# Reading a nanobody interface through its side chains

The target is a BRO-N domain-containing protein from Staphylococcus, possibly a single domain of it: MIKQIFNDKEIRFIEKEDEYWAVAGDVAKVLGYSHTPHMTRLLDESEKAVHNVVTVKGKQNAVIILEIGIYEAIWNSRRDEAQEF

The starting binder is a nanobody of 122 residues: QVQLVESGGGSVQPGESLRLSCQASGRDSNLNLVAWYRQAPGKQRELVARIYNNGKSKYGDSAWGRFTISRDNTRNTVYLQMTSLNVEDTAVYYCNGLPVEIDGSIIFEMYWGRGTQVTVSS

Modelled complex:
């Protein structure tokens, strides 16, 4: 599991099936979503999965998203910038 | 700073084709993600197409089947090939980029070009 820091927040990455996946909850925090499902419900099913990840409480299931899902989440979070002011 | 420059707009007749280009200018940057949006007079800006760093593409409803987005990495250029144009395609077309590297050194940012006018009229 690889960790990256963005704007003083950590995003955890997991290598799975020769691809890198990010823990969805971490991405949601960086992008300012109040609830992770608000971000992930907008993504294609092929871009998300459930995976066992290590936490301070031990291993727990978490939603993970592909790199492309991160980019889609960014575009979705910036929707106001994509529309007329 | 990354600056995006669109080109290839112009006036054409219905049924004709145009190819728009989007290029990053300024400092060394590789655009991982590029989208084309358009805004017709009196309408909201709408998604036309997106291309991802792995080559996957997604299209908005108005573009499906007629437009193709592609990237030439050797020229650091993204194209929008538009075919079978009609008057409803008249709009300013904007390039939008996410020159993001997921390595902790660059924050997520969204950049817009100034737009290129496409006019379809008989």
């Amino acid at each position: 599991m690889i960790k990256q820091i963005f704007n003083d927040k950590e995003i955890r990455f997991i290598e799975k099936e020769d691809e890198y996946w990010a823990v969805a909850g971490d991405v949601a925090k960086v992008l300012g979503y109040s609830h992770t499902p608000h971000m992930t419900r907008l993504l294609d099913e092929s871009e998300k999965a459930v995976h066992n990840v290590v936490t301070v409480k031990g291993k727990q299931n978490a939603v993970i998203i592909l790199e492309i899902g991160i980019y889609e989440a960014i575009w979705n979070s910036r929707r106001d910038e994509a529309q007329e002011f | 700073q990354v600056q995006l420059v669109e080109s290839g707009g112009g006036s054409v007749q219905p049924g004709e084709s145009l190819r728009l280009s989007c290029q990053a200018s300024g400092r060394d940057s590789n655009l991982n993600l590029v989208a084309w949006y358009r805004q017709a007079p009196g309408k909201q800006r709408e998604l036309v197409a997106r291309i991802y760093n792995n080559g996957k593409s997604k299209y908005g409803d108005s573009a499906w089947g007629r437009f193709t987005i592609s990237r030439d990495n050797t020229r650091n250029t993204v194209y929008l090939q538009m075919t079978s144009l009609n008057v409803e395609d008249t709009a300013v077309y904007y390039c939008n980029g996410l020159p993001v590297e997921i390595d902790g050194s660059i924050i997520f940012e969204m950049y817009w070009g100034r737009g290129t006018q496409v006019t379809v009229s008989s």

The site centers on a helical stretch of the target that displays Ile68, Ile70, Tyr71, Ile74, Trp75 and Arg78. The binder's CDR3 also reaches target Phe6, Phe13, Val30 and Leu31, while CDR2 faces acidic Asp44, Glu47 and Glu72. Numbering is sequential along each chain, not by an antibody scheme.

All structures, and all verdicts on binding, come from computation rather than measurement. Each variant is compared with the parent, the best binder so far, and its changes are dropped unless it becomes the new parent.

## 1. V100L + E101D

The V100L + E101D variant is predicted to lose affinity. In the parent's CDR3, Val100 only grazes target Tyr71, and Glu101 has no steady partner. Both changes are conservative, yet the variant cannot be placed reliably, and the old contacts do not say why.

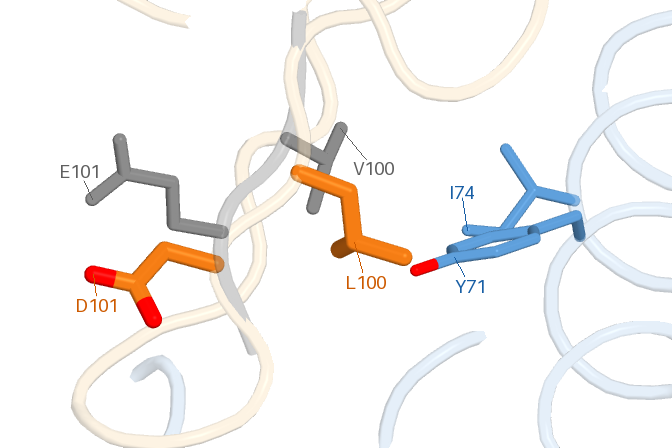
V100L + E101D laid onto the parent's pose near target Tyr71 and Ile74, with old side chains gray, new ones orange and target residues blue. Dashes in these pictures mark polar contacts in a single prediction; the text follows the consensus of the predictions, so the two can differ.

## 2. K58S + I107P

Given K58S + I107P, the binder is predicted to bind worse. Its Lys58, in CDR2, forms salt bridges with target Asp44, Glu47 and Glu72, which short, neutral serine cannot replace. Binder Ile107 has no lasting contact, but proline could distort CDR3. The resulting pose is uncertain.

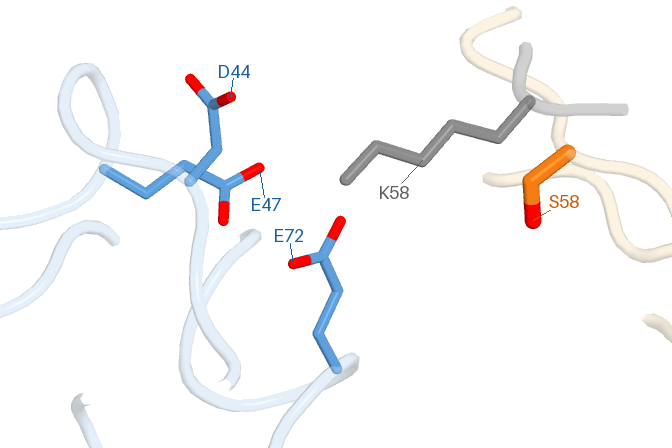
K58S beside target Asp44, Glu47 and Glu72.

## 3. N53L + G104S + I106L

Predicted binding with N53L + G104S + I106L worsens. Leucine cannot keep the hydrogen bond from CDR2 Asn53 to target Glu67, while CDR3 Gly104 and Ile106 only brush the target around Phe6. Without a dependable pose, the lost bond is just one possible cause.

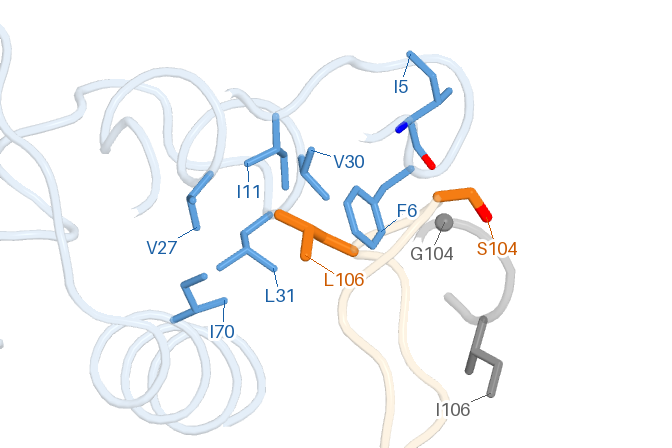
I106L and G104S laid onto the parent's pose, with target residues including Phe6, Ile11, Val30 and Leu31.

## 4. Y52W + I107T

Under Y52W + I107T, binding is expected to be worse. Binder Tyr52 lies against target Ile68, Tyr71, Glu72 and Trp75 and hydrogen-bonds to Glu72. Tryptophan is bulkier and lacks the hydroxyl, so it may fit poorly. No clear pose emerges, and I107T could also contribute.

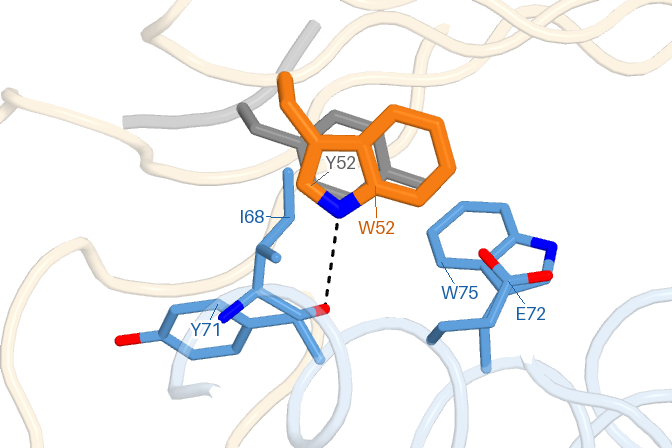
Y52W among target Ile68, Tyr71, Glu72 and Trp75.

## 5. I106L + M110F

The I106L + M110F variant gains predicted affinity and becomes the parent. In CDR3, Phe110 keeps methionine's contacts with target Trp75 and Arg78 and adds Ile74, while Leu106 settles against target Phe6. A broad ring plausibly covers this largely nonpolar surface better, though the two changes share the credit.

Elsewhere, binder Asn32 gains target Tyr71, and binder Leu47 meets target Trp75 as Ala35 and Tyr52 leave it. Binder Lys58 loses its bridge to target Glu47.

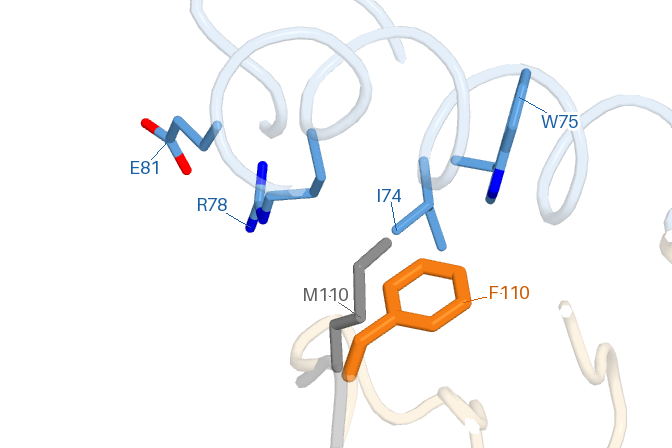
M110F with target Ile74, Trp75, Arg78 and Glu81.

## 6. Y52L + F108Y

If the binder receives Y52L + F108Y, it is expected to bind worse. Leucine removes the ring that rests on target Ile68, Tyr71 and Glu72. CDR3 Phe108 sits among target Phe6, Val30, Leu31 and Ile74, where an added hydroxyl may lack a partner. The pose is too uncertain to separate these effects.

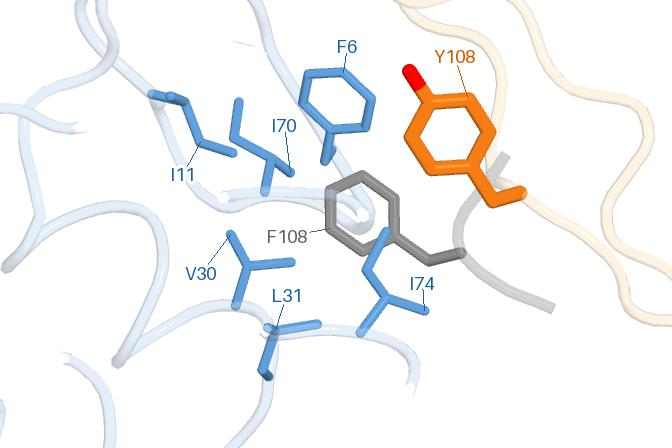
F108Y with target residues including Phe6, Val30, Leu31 and Ile74.

## 7. K58T + F108Y

Binding with K58T + F108Y is predicted to worsen sharply. Threonine gives up the salt bridges from binder Lys58 to target Asp44 and Glu72, and tyrosine again brings a polar group to a greasy patch. Both are plausible costs, but there is no trustworthy pose to check.

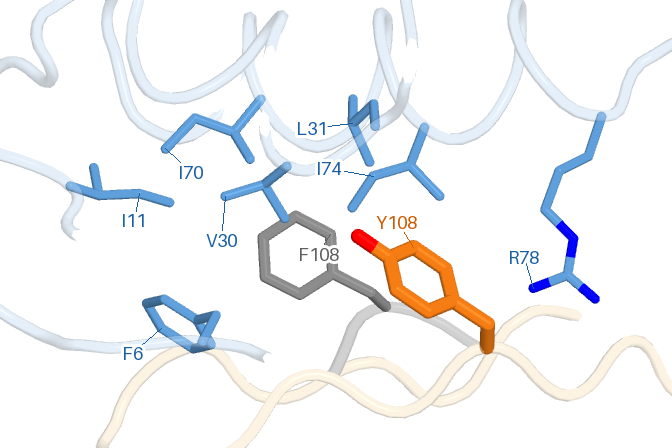
F108Y with target residues including Leu31, Ile74 and Arg78.

## 8. D28G + N32P

Under D28G + N32P, modelled binding is better, and this becomes the parent. Both positions lie in CDR1, and residue 28 has no steady contact before or after. Pro32 stays against target Tyr71 but loses asparagine's hydrogen bond to it. Binder Gln39, in the framework, gains a hydrogen bond to the backbone of target Phe85. A more favorable loop shape is one possible explanation.

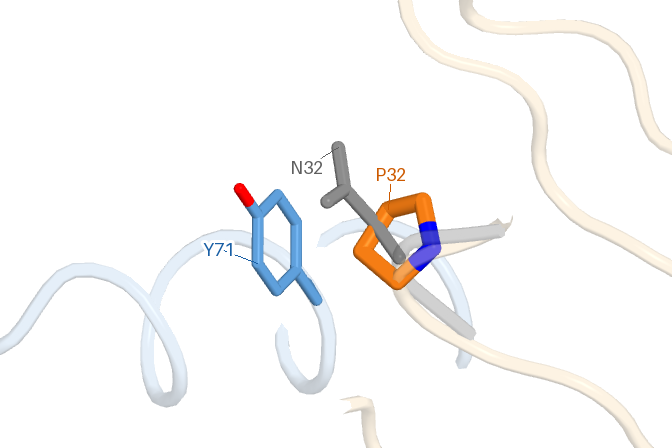
N32P beside target Tyr71.

## 9. N54A + F110M

The N54A + F110M variant is predicted to lose much of its affinity and has no reliable pose. CDR2 Asn54 only skims target Ile68, whereas binder Phe110 covers target Ile74, Trp75 and Arg78. Returning to flexible methionine is therefore the likelier cause.

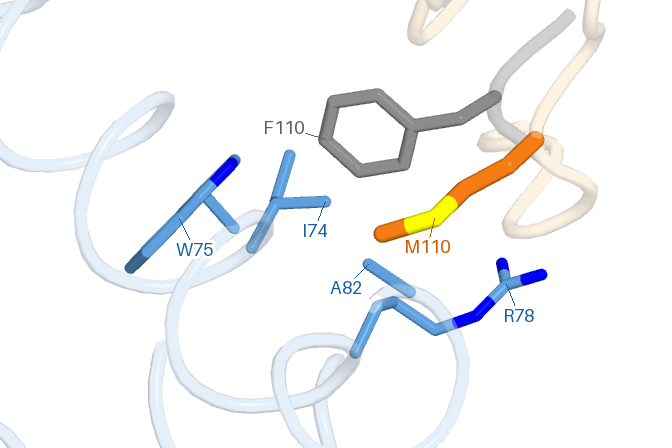
F110M with target Ile74, Trp75, Arg78 and Ala82.

## 10. G104P + F108Y

Given G104P + F108Y, the binder is predicted to bind far worse. The pose shifts, and binder Pro104 and Ile102 pick up target Val30 and Ile74, respectively. Binder Tyr108 keeps the backbone hydrogen bond to target Arg78 but loses the packing against Phe6, Val30, Leu31 and Ile74. Binder Gln39 also loses its bond. The new contacts apparently cannot compensate.

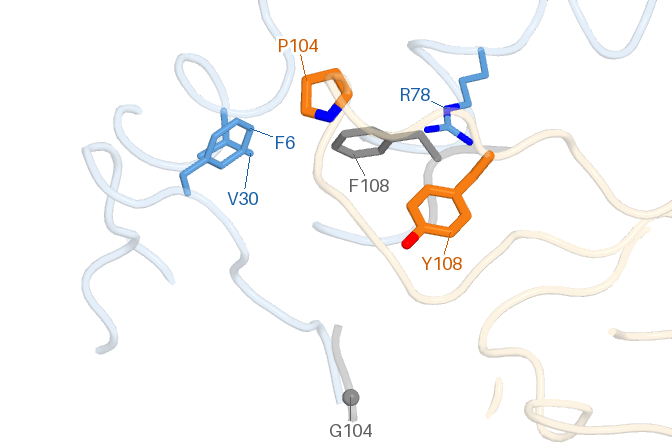
F108Y and G104P near target Phe6, Val30 and Arg78, with the parent laid onto the new pose.

## 11. K58A + F108Y

Predicted binding with K58A + F108Y worsens. Binder Ala58 makes no steady contact, so the bridges to target Asp44 and Glu72 vanish. Here binder Tyr108 does lie against target Leu31, Ile74 and Arg78, though not Phe6 or Val30. Tyrosine can thus be accommodated, and its own cost remains uncertain. Binder Leu98 also leaves target Tyr71, and Gln39 loses its bond.

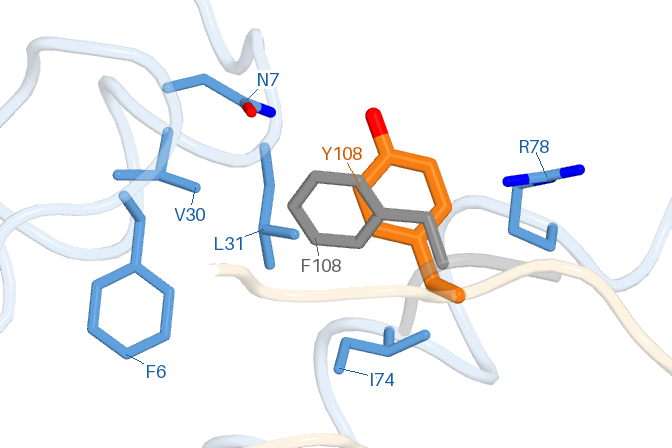
F108Y with target residues including Phe6, Leu31, Ile74 and Arg78.

## 12. D103G + G104P + S105G

Under D103G + G104P + S105G, binding is expected to be worse. At the CDR3 tip, Gly103 and Pro104 make only glancing contact around target Gln4, and Gly105 loses serine's light touch on target Phe6. Binder Ile102 gains target Tyr71, but Phe108 leaves Phe6 and Gln39 loses its bond. The added glycines may loosen a tip that finds no firm hold.

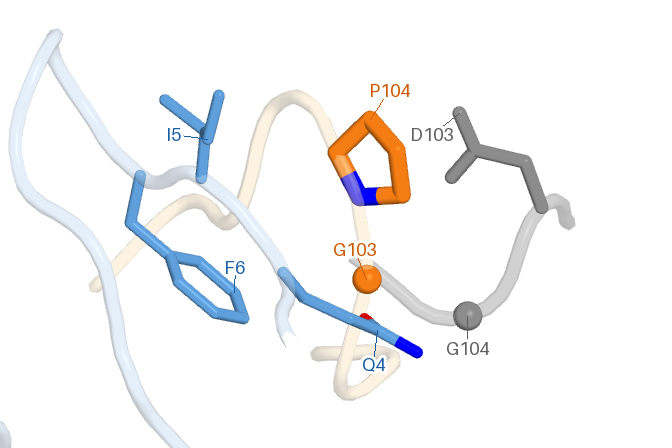
D103G and G104P near target Gln4, Ile5 and Phe6, with the parent laid onto the new pose.

## 13. V100L + F110L

The V100L + F110L variant suffers a large predicted loss of affinity. Binder Leu100 sits more firmly on target Tyr71, but Leu110 retains only target Arg78, giving up Ile74 and Trp75. Framework Tyr37 loses its hydrogen bond to target Trp75, and Gln39 its bond to Phe85. Hydrophobicity alone seems insufficient at position 110.

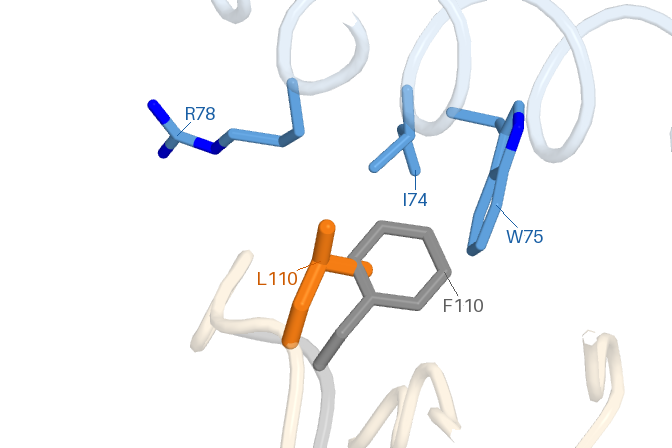
F110L with target Ile74, Trp75 and Arg78.

## 14. E109I + F110S

If the binder carries E109I + F110S, it is expected to bind far worse. Its Glu109 has no steady partner to lose, but small, polar serine at 110 would leave target Ile74 and Trp75 poorly covered. This is an inference, since the variant finds no convincing pose.

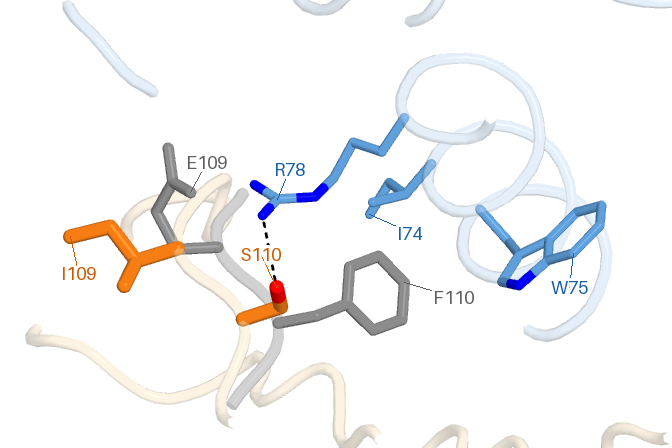
F110S and E109I with target Ile74, Trp75 and Arg78.

## 15. S105N + E109K

Binding with S105N + E109K is predicted to worsen. Neither new CDR3 residue engages the target, and the old ones offered only serine's graze of target Phe6. Binder Phe108 leaves Phe6 and Gln39 loses its bond, suggesting an indirect effect that the local contacts do not explain.

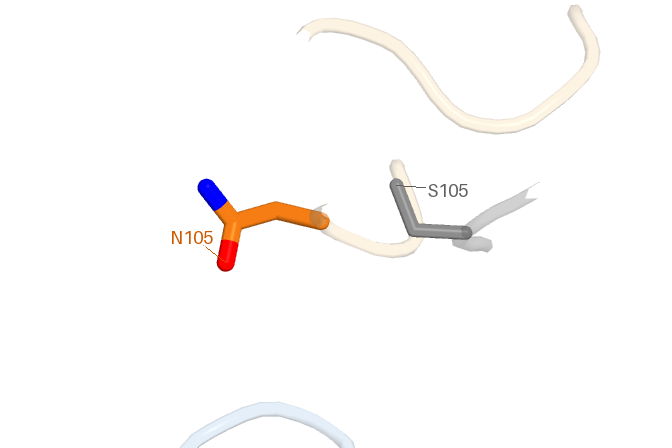
S105N, with the parent laid onto the new pose and no target residue near enough to draw.

## 16. P99Q + D103G + G104P

Under P99Q + D103G + G104P, predicted binding is better, giving a new parent. Binder Pro104 now rests on target Glu10 and forms a backbone-to-backbone hydrogen bond with Ile11, while Gly103 brushes Ile11 and Phe13. Binder Leu106 gains target Ile11, and Ile102 gains Ile70 and Tyr71. In exchange, binder Phe108 loses Phe6 and its backbone bond to Arg78, and Gln39 loses its bond.

Variant 12 has the same Gly103 and Pro104, so that pair is not enough. Binder residue 99 has no steady contact, but removing its proline, keeping Ser105, or both may let the tip settle.

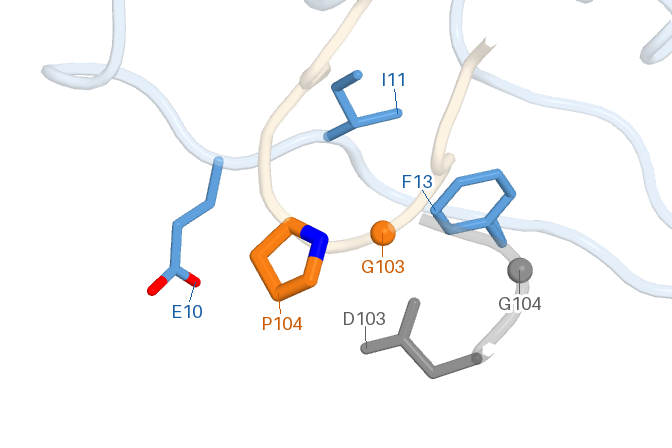
G104P and D103G near target Glu10, Ile11 and Phe13, with the parent laid onto the new pose.

## 17. K58H + L106Y

The K58H + L106Y variant is expected to lose affinity. Binder His58, shorter and mostly neutral, only grazes target Glu72 and makes no salt bridge. Binder Leu106 nestles among target Ile11, Val30, Leu31, Ile70 and Ile74, whereas tyrosine, perhaps too large, lies against Phe6 and Phe13 instead. Binder Val100 also leaves target Ile74, and Ile102 leaves Phe13 and Glu67.

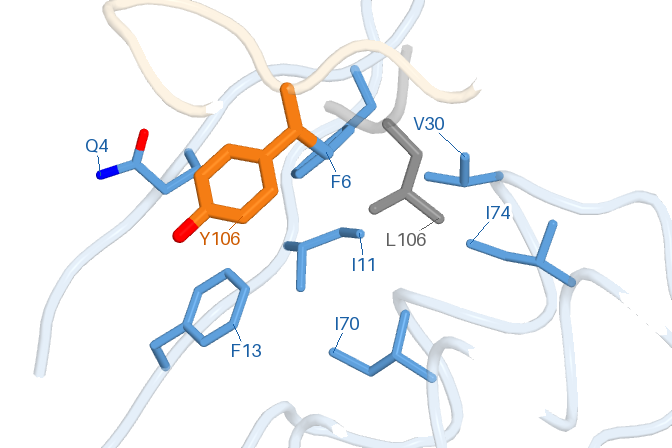
L106Y with target residues including Phe6, Ile11, Phe13 and Ile74.

## 18. F108L + F110R

Given F108L + F110R, the binder is predicted to bind far worse. The pose shifts, and binder Leu108 keeps target Ile74 but trades Leu31 and Arg78 for Phe6, which Leu106 also meets. Binder Arg110 merely skims target Trp75, and its charge may be unwelcome near target Arg78. Binder Tyr37, Lys58 and Leu98 lose their links to target Trp75, Asp44 and Tyr71, respectively.

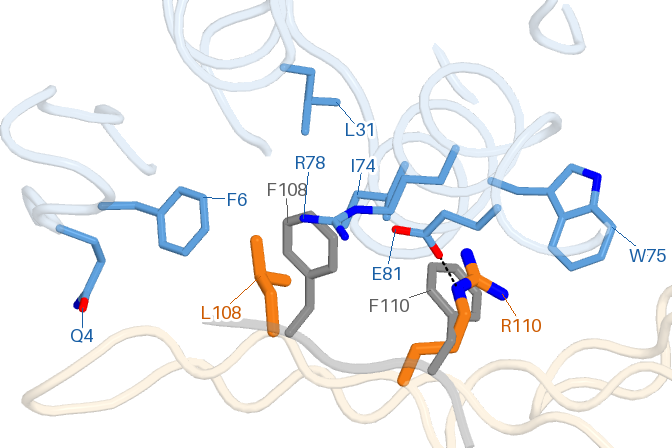
F108L and F110R with target residues including Leu31, Ile74, Trp75 and Arg78.

## What the target wants

The best design is variant 16, carrying D28G + N32P + P99Q + D103G + G104P + I106L + M110F: QVQLVESGGGSVQPGESLRLSCQASGRGSNLPLVAWYRQAPGKQRELVARIYNNGKSKYGDSAWGRFTISRDNTRNTVYLQMTSLNVEDTAVYYCNGLQVEIGPSLIFEFYWGRGTQVTVSS

It is predicted to bind far better than the starting binder, with moderate confidence in the modelled interface.

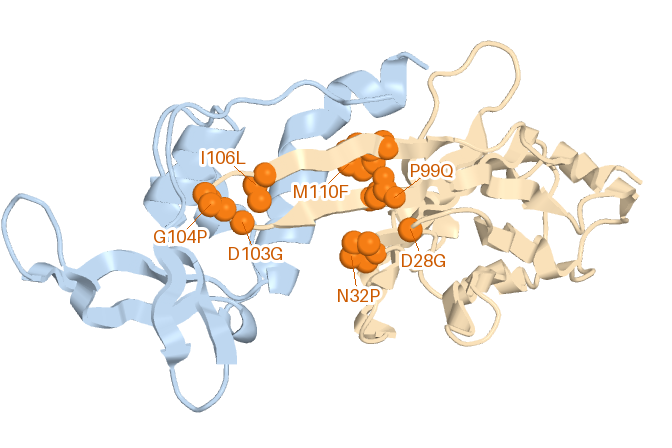
The final complex, with the target pale blue, the binder pale orange and side chains that differ from the start as orange spheres.

Since no change is tested alone, preferences at single positions remain inferences. The predictions favor a hydrophobic CDR3, above all phenylalanine at 110 across target Ile74, Trp75 and Arg78. They also favor binder Phe108 beside target Leu31 and Ile74, with aliphatic Leu98, Val100, Ile102 and Leu106 covering the surface around target Ile70, Tyr71 and Ile74. Binder Gly103 and Pro104 suit the edge at target Glu10 and Ile11 when accompanied by Gln99 and Ser105.

In CDR2, the predictions favor positive charge facing target Asp44, Glu47 and Glu72, supplied by Arg50, Lys56 and Lys58, with Tyr52 both packing and hydrogen-bonding. Binder Pro32 rests on target Tyr71, and Leu33, Tyr37 and Leu47 surround target Trp75.

The changes to avoid are those found only in variants with weaker predicted binding, chiefly a nonaromatic replacement for Phe110, loss of lysine at 58, tyrosine at 106 or 108, leucine at 100 or 108, and substitution of Tyr52.